The target is an addiction module antidote protein from Xanthomonadaceae.

Target sequence: MANLQTFDISAHLQDLETVAAYLDACLEEGGQELFLAGLGHVMKSHGMSDIVARAGLGSRSSAYRAFSSSGNPELASVGSVLDSLDLRLSVVPKEHSEVA

Starting binder sequence: SPEIDKEARAYEKMGKDLMSEIISNVEDEKLKLHLKHNDILILEALKQLGGSKKKAAQILDLVERFEGNVEGITDEQKAKLQEMKDFARRVIAQ

Predicted complex (target, then binder):
Amino acid sequence: MANLQTFDISAHLQDLETVAAYLDACLEEGGQELFLAGLGHVMKSHGMSDIVARAGLGSRSSAYRAFSSSGNPELASVGSVLDSLDLRLSVVPKEHSEVA
Amino acid sequence: SPEIDKEARAYEKMGKDLMSEIISNVEDEKLKLHLKHNDILILEALKQLGGSKKKAAQILDLVERFEGNVEGITDEQKAKLQEMKDFARRVIAQ
Repeated sequence: MANLQTFDISAHLQDLETVAAYLDACLEEGGQELFLAGLGHVMKSHGMSDIVARAGLGSRSSAYRAFSSSGNPELASVGSVLDSLDLRLSVVPKEHSEVA
Repeated sequence: SPEIDKEARAYEKMGKDLMSEIISNVEDEKLKLHLKHNDILILEALKQLGGSKKKAAQILDLVERFEGNVEGITDEQKAKLQEMKDFARRVIAQ
């Protein structure tokens, strides 16, 4: 029988190396939708109220909506959240498979 | 450890296919989303494992949580999840 506990992965999202790799993978695997939901989990892990205050967001409820799979936050808001987490966006070339 | 890295890559590949299959059969969209994120964390920890007991403990906990949140998985699927947990335990026990 499946466990009835609500699963909460935010406990595993404290370490910055883990967070960076996780968010990159979210973006790679599922684009904006998965990335935004993942960033929401990271924000919850680090304290939603604190991130909202540090990043200059409007409210907890609007942050939960913006940083969800269906959200559409401004790029500046994403940047402010990442800054509050001691992270920044970087643009890198996509990797290509090499053929011998 | 090159041997651990090789084994971790094999489980990363198997785990990706396995968990994607299980998730595809989940009807609850909110649960499905959470499981996708759980899946990603497992796979990233496997990529970064490198003999780390901390990462291995993370893998073990995340696989247990993934398994605890799904219903109706086959005996074959359970066996594959068990293989991943056993691998993590071996790395922890080193």

Every structure and every change in binding described here is a computed prediction, and none has been measured.

If methionine is introduced in place of the binder's Lys16, the predicted verdict for binding is no change. Lys16, on helix 1, forms a salt bridge with target Glu29, while the uncharged methionine finds no lasting partner. The bridge appears to be worth little, as is common for charge pairs that water can reach. The starting design remains the baseline.

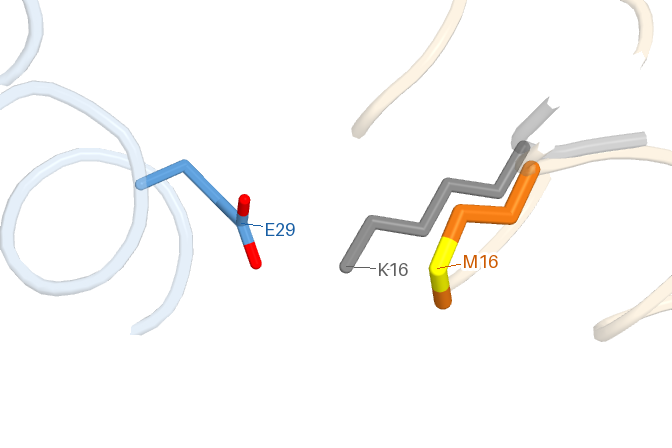
Methionine in place of Lys16 near target Glu29, with the old side chain gray, the new one orange and the target's residues blue. Only one of the repeated predictions is pictured each time, with dashes for its possible hydrogen bonds; a bond that most other predictions lack is treated as absent in the text.

When tyrosines go in place of both His34 and Ile40 on binder helix 2, the predicted complex is far weaker. His34 only grazes target Phe7 and His41, but Ile40 rests against target Tyr22, Cys26 and Leu34. The variant cannot be placed reliably on the target, so its contacts are unknown. A large ring may crowd the space that isoleucine fills, although this round cannot separate the edits. Both are dropped.

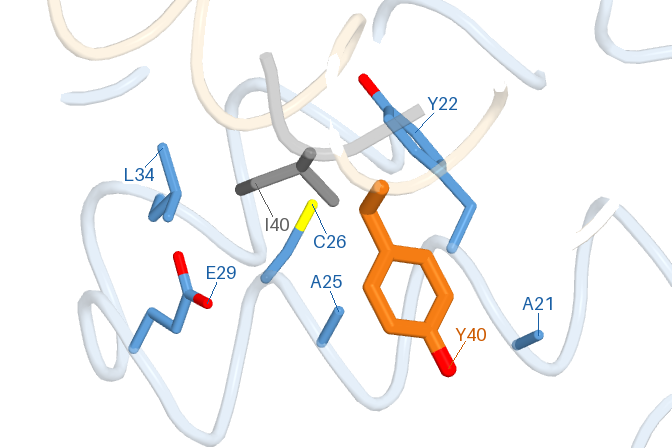
Tyrosine in place of Ile40, with target Tyr22, Cys26, Leu34 and their neighbors.

Modeling suggests that glutamate in place of the binder's Leu41 greatly loosens binding relative to the baseline. This helix 2 leucine sits among target Ile9, Leu13 and Tyr22, and with glutamate no convincing bound arrangement emerges. The likely cause is the cost of taking a carboxylate out of water and pressing it into a hydrophobic patch. Leucine stays.

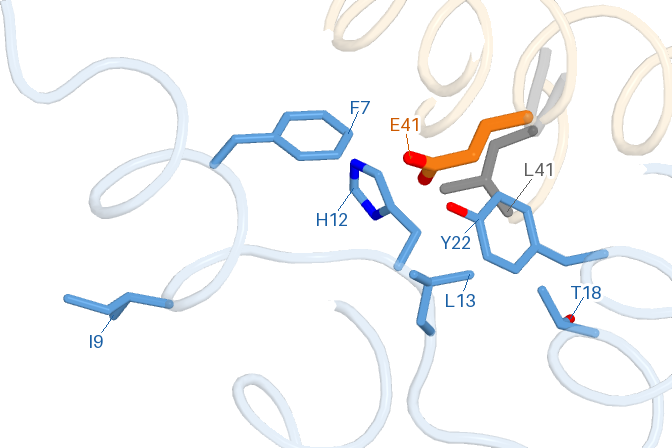
Glutamate in place of Leu41, with target Ile9, Leu13, Tyr22 and nearby residues.

The variant with glutamine in place of Arg65, on binder helix 3, shows a predicted gain in affinity. Arginine lies against target Phe7, whereas glutamine hydrogen bonds to the backbone of target Asp8. Binder Leu31 and Leu35 also come to rest on Phe7, while binder His37 loses touch with target Ile9. The shorter, neutral amide seems a better match for the backbone of this target loop. This variant becomes the baseline.

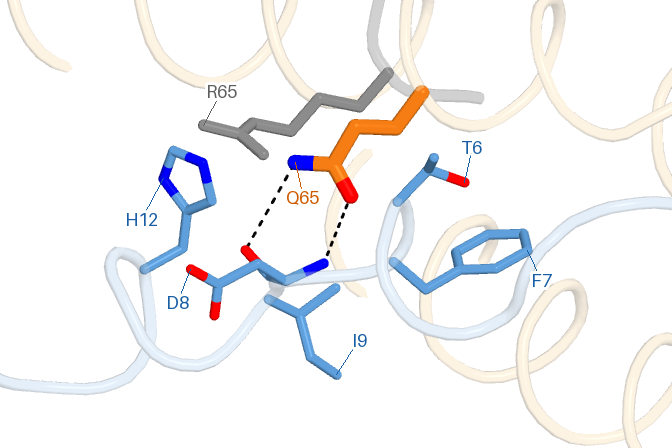
Glutamine in place of Arg65, beside target Thr6, Phe7, Asp8, Ile9 and His12.

With asparagine in place of the binder's His37, predicted binding comes out about equal to the baseline. Asparagine preserves the hydrogen bond from helix 2 to target Tyr22 and the packing against target Tyr22, Ala37 and His41, but no longer reaches target Leu34. Contacts around target Phe7 and Ile9 also reshuffle. A compact polar side chain apparently does most of the ring's job. His37 is retained.

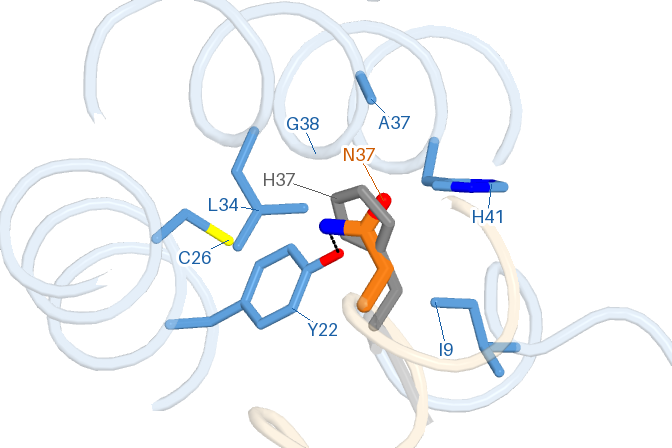
Asparagine in place of His37, among target residues including Tyr22, Leu34, Ala37 and His41.

If tryptophan is introduced in place of the binder's Asp28, the computed verdict is a severe impairment of binding. Asp28 lies in a loop and has no regular contact with the target, yet the variant has no dependable binding position. The contacts do not explain this, and the edit is discarded.

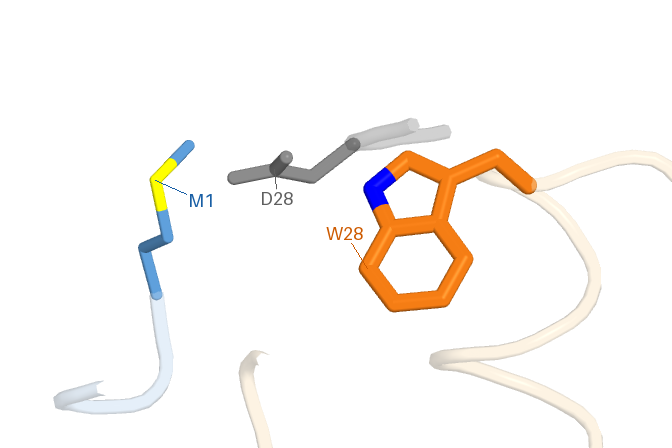
Tryptophan in place of Asp28, overlaid on the baseline's pose, with target Met1.

When histidine goes in place of Gln58 and glutamine in place of Asn69, both on binder helix 3, the modeled complex is weaker. His58 still leans on target His12 and adds a hydrogen bond to it. Gln69 stays against target Phe7 but lacks asparagine's hydrogen bond to target Thr6, and binder Gln65 loses its bond to the target Asp8 backbone. These losses may outweigh the new bond, though neither edit can be blamed alone. Neither is kept.

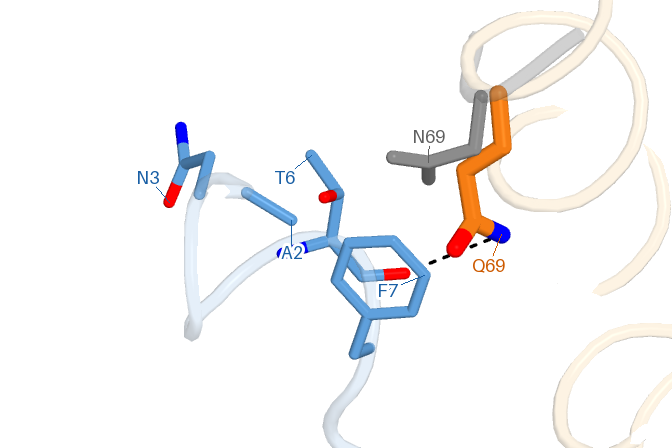
Glutamine in place of Asn69, with target Ala2, Asn3, Thr6 and Phe7.

The modeled complex suggests that valine in place of the binder's Leu31 leaves binding essentially unchanged. Leucine reaches from helix 2 to target Phe7, and the shorter valine has no consistent contact. That part of the packing around Phe7 therefore looks dispensable. The baseline keeps leucine.

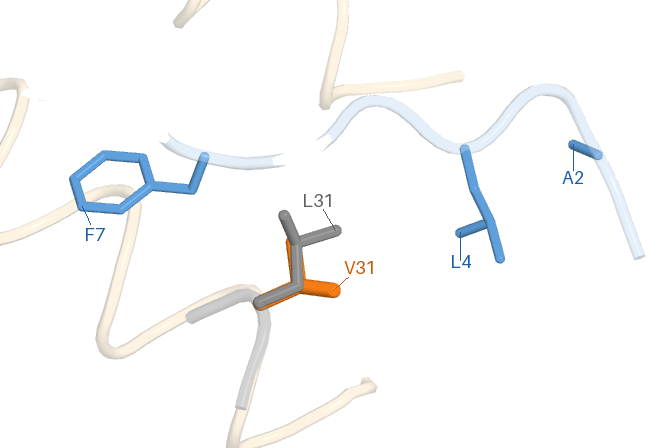
Valine in place of Leu31, with target Ala2, Leu4 and Phe7.

The variant with alanine in place of Lys36, on binder helix 2, shows a predicted loss of affinity. Lysine lies along target Leu34, which alanine hardly reaches. Beneath its charged tip, lysine has a long hydrocarbon stem, and this probably gives the leucine cover that a methyl group cannot. Lys36 stays.

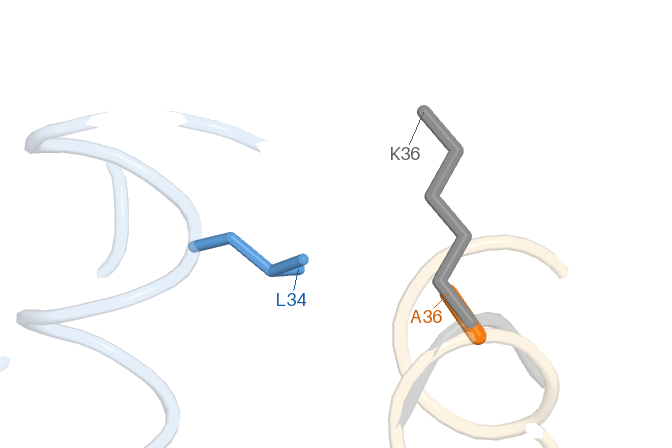
Alanine in place of Lys36, opposite target Leu34.

With lysine in place of the binder's Glu71, computed binding is level with the baseline. Neither side chain engages the target from this loop position, so the reversed charge presumably has little to act on. The edit is not carried forward.

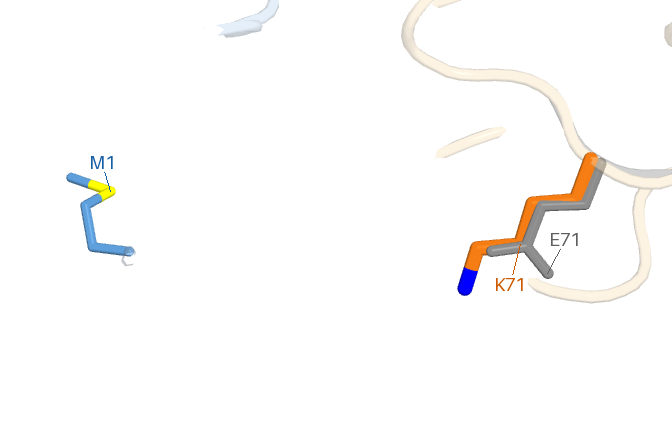
Lysine in place of Glu71, with target Met1.

If isoleucine is introduced in place of the binder's Asp28, binding is expected to suffer badly. As with tryptophan, the complex cannot be modeled with confidence, although aspartate itself has no steady partner on the target. Two differently shaped hydrophobic residues now give the same result, which hints that aspartate supports the binder's own loop or that this spot needs to be polar. The baseline stands.

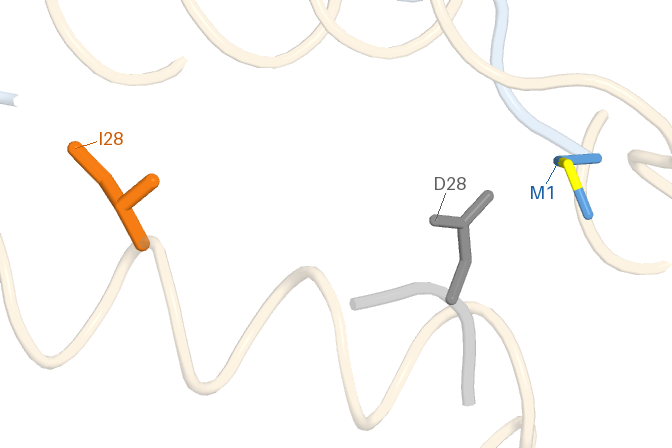
Isoleucine in place of Asp28, overlaid on the baseline's pose, with target Met1.

When phenylalanine goes in place of Leu31 and tyrosine in place of His34 on the binder, the predicted complex is about as tight as before. Both positions give up target Phe7, as does binder Leu35. Tyr34 instead meets target Ile9 and hydrogen bonds to its backbone, while farther along helix 2 contacts with target Ala21 and Ala25 slip. The trade seems even, and neither edit is kept. Since Tyr34 is tolerated here, Tyr40 becomes the likelier culprit in the earlier double tyrosine round.

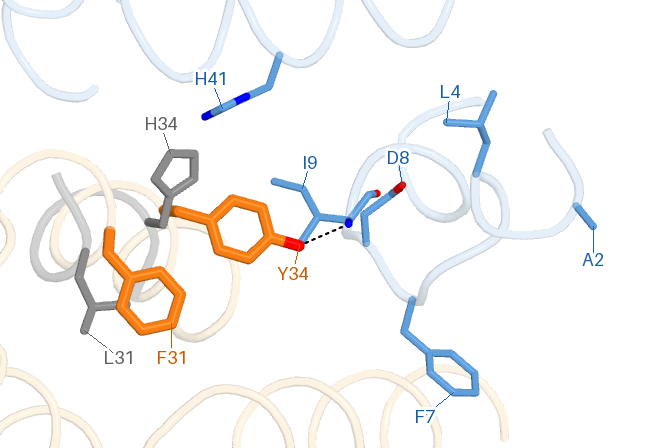
Tyrosine in place of His34 and phenylalanine in place of Leu31, near target Phe7, Ile9 and His41.

The modeled complex suggests that glutamate in place of His34, together with valine in place of Glu44, tightens binding greatly. Both are on binder helix 2. Glu34 keeps the contact with target Phe7 and adds a hydrogen bond to target His41. Val44 rests on target Ala21, where glutamate spans Ala21 and Ala25, and binder Gln48 gains hydrogen bonds to target Thr18 and the backbone of target Glu17. Plausibly, a carboxylate suits the histidine and a small nonpolar group suits the alanine surface, but their shares of the gain are unknown. Both edits enter the baseline.

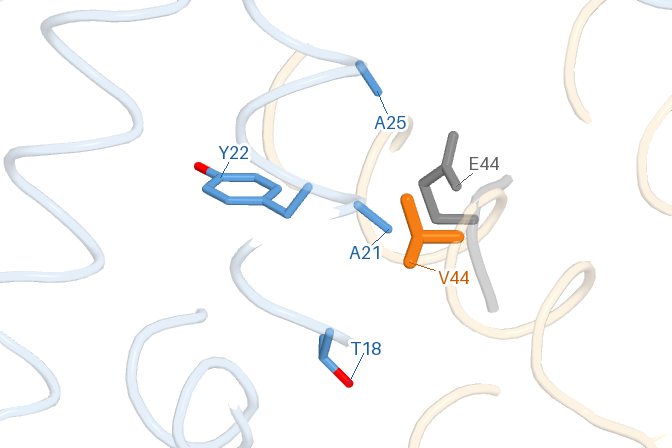
Valine in place of Glu44, facing target Thr18, Ala21, Tyr22 and Ala25.

The variant with isoleucine in place of Asn38 and glutamate in place of Ile40, again on binder helix 2, matches the baseline in predicted affinity. Position 38 keeps target Phe7 but loses Ile9. Glu40 still touches target Tyr22, Ala25 and Glu29, loses Cys26 and Leu34, and brings its negative charge close to that of Glu29. These contacts look poorer and do not explain the even result. Both edits are set aside.

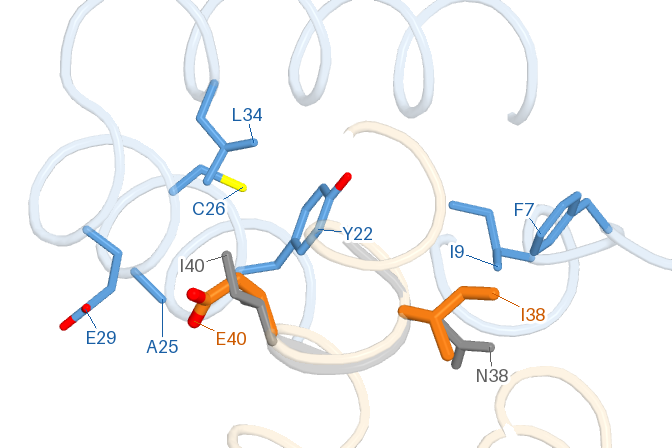
Glutamate in place of Ile40 and isoleucine in place of Asn38, with target residues including Phe7, Ile9, Tyr22 and Glu29.

With tryptophan in place of Lys13 and lysine in place of His37 on the binder, predicted binding comes out far weaker than for the baseline. Position 13, on helix 1, loses only a faint contact with target Ala100. Lys37 keeps target Ala37 but gives up target Leu34 and both the packing and the hydrogen bond with target Tyr22. It bonds instead to target His41, which binder Glu34 no longer does. This disruption makes Lys37 the main suspect, though it is not tested alone. Neither edit is kept.

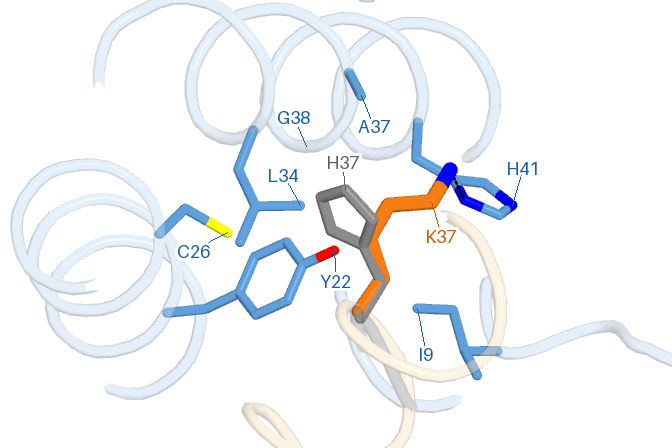
Lysine in place of His37, among target residues including Tyr22, Leu34, Ala37 and His41.

If phenylalanine is introduced in place of Leu41 and isoleucine in place of Gln48 on binder helix 2, the predicted verdict is impaired binding. Phe41 retains leucine's target partners, Ile9, His12, Leu13 and Tyr22, and adds Thr18. Ile48 merely brushes Thr18 and cannot make glutamine's hydrogen bonds to it or to target Glu17. Binder Lys36 also leaves target Leu34, and binder Gln65 loses its bond to target Asp8. Lost polar contacts, a ring that displaces the binder, or both could be responsible. The baseline is unchanged.

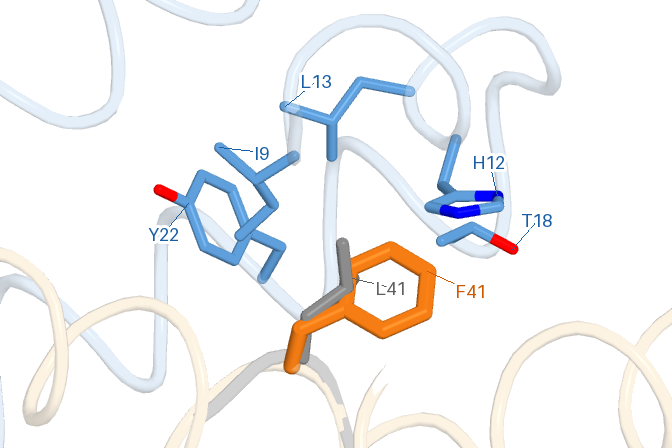
Phenylalanine in place of Leu41, with target Ile9, His12, Leu13, Thr18 and Tyr22.

When glutamate goes in place of the binder's Lys13, the computed binding is no different to speak of. Only the glancing contact with target Ala100 disappears, and the edit is not adopted. This tolerance fits the suspicion about Lys37, although glutamate says little about how a bulky tryptophan behaves here.

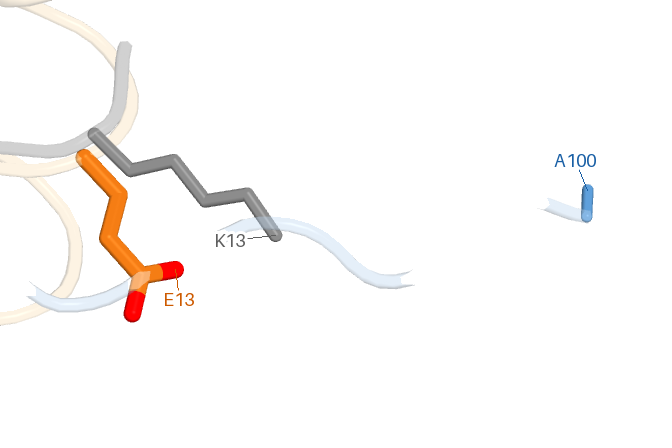
Glutamate in place of Lys13, with target Ala100.

The modeled complex suggests that leucine in place of Ala45, on binder helix 2, tightens binding. Alanine makes no regular contact, and leucine only skims target Thr18. Around it, binder Gln48 settles against target Glu17 and binder Gln58 gains a hydrogen bond to target His12, while binder Lys36 leaves target Leu34 and binder Lys55 loses its bond to Thr18. The benefit may come from a small reseating of the helices more than from leucine's own contact. Leu45 joins the baseline.

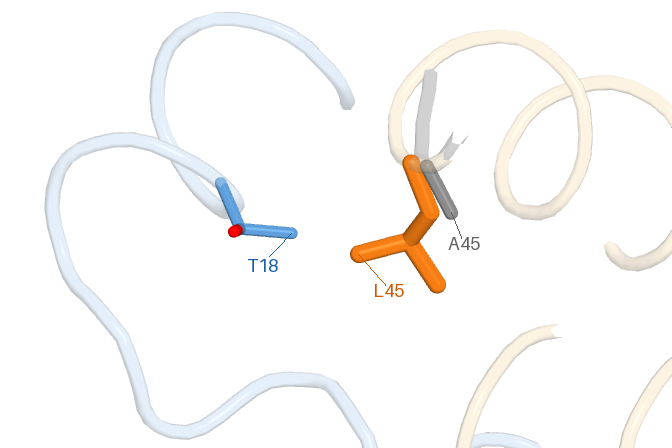
Leucine in place of Ala45, beside target Thr18.

The variant with leucine in place of the binder's Asn38 is on a par with the baseline in predicted affinity. Either side chain lies against target Phe7. Binder Leu33 and Lys36 gain contact with target Leu34, while binder Leu41 loses target His12 and binder Gln65 loses Phe7. Extra hydrophobicity seems to buy nothing at this helix 2 position, so asparagine stays.

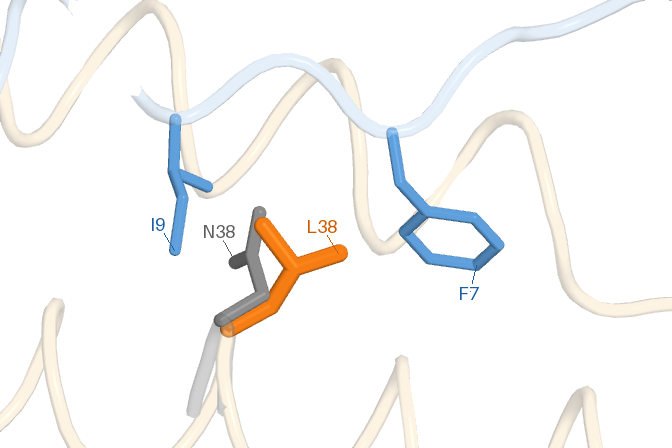
Leucine in place of Asn38, with target Phe7 and Ile9.

The best design overall carries glutamate in place of His34, valine in place of Glu44, leucine in place of Ala45 and glutamine in place of Arg65. Its interface is modeled with confidence, and its predicted binding is far better than that of the start.

Final binder sequence: SPEIDKEARAYEKMGKDLMSEIISNVEDEKLKLELKHNDILILVLLKQLGGSKKKAAQILDLVEQFEGNVEGITDEQKAKLQEMKDFARRVIAQ

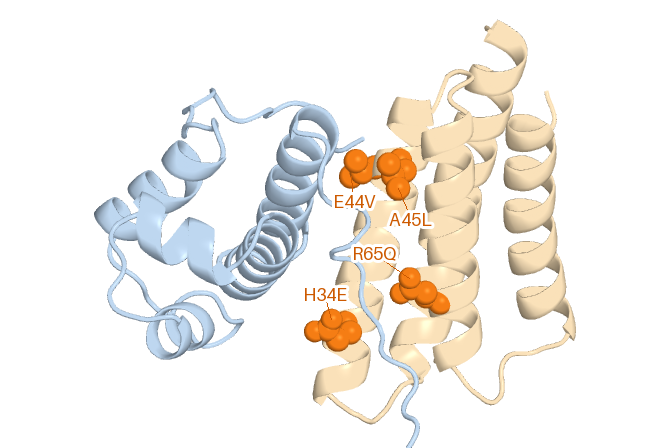
The whole final complex, with the target pale blue, the binder pale orange and the side chains that differ from the start as orange spheres.

The predictions favor a binder whose helix 2 presents a nonpolar center of moderate size: Leu41 against target Ile9, His12, Leu13 and Tyr22, Ile40 against target Tyr22, Ala25 and Cys26, and Val44 on target Ala21. Leucine is preferred to alanine at neighboring position 45. Binder position 37 suits histidine or asparagine, both of which fit against target Tyr22, Ala37 and His41. In the final model, its histidine hydrogen bonds to the backbone of target Leu34 and Gly38.

Around that center, the favored designs use polar side chains for hydrogen bonds. On the binder, Glu34 pairs with target His41, Gln48 with target Glu17 and Thr18, Gln58 and Asp61 with target His12, and Gln65 with the backbone of target Asp8. Gln65 and Leu45 each help as single edits, whereas the evidence for Glu34 and Val44 applies to the pair. Binder positions 13, 16, 31, 38 and 71 each accept a single substitution with little predicted effect.

The predictions argue against glutamate at binder position 41, hydrophobic replacements for loop residue Asp28, and trimming Lys36 to alanine, even though that lysine's contact comes and goes. Tyrosine at 40 and lysine at 37 are probable liabilities, judged only from paired edits. Phe41 with Ile48 and His58 with Gln69 are also disfavored, and both combinations cost the binder its hydrogen bond from Gln65 to the target's backbone.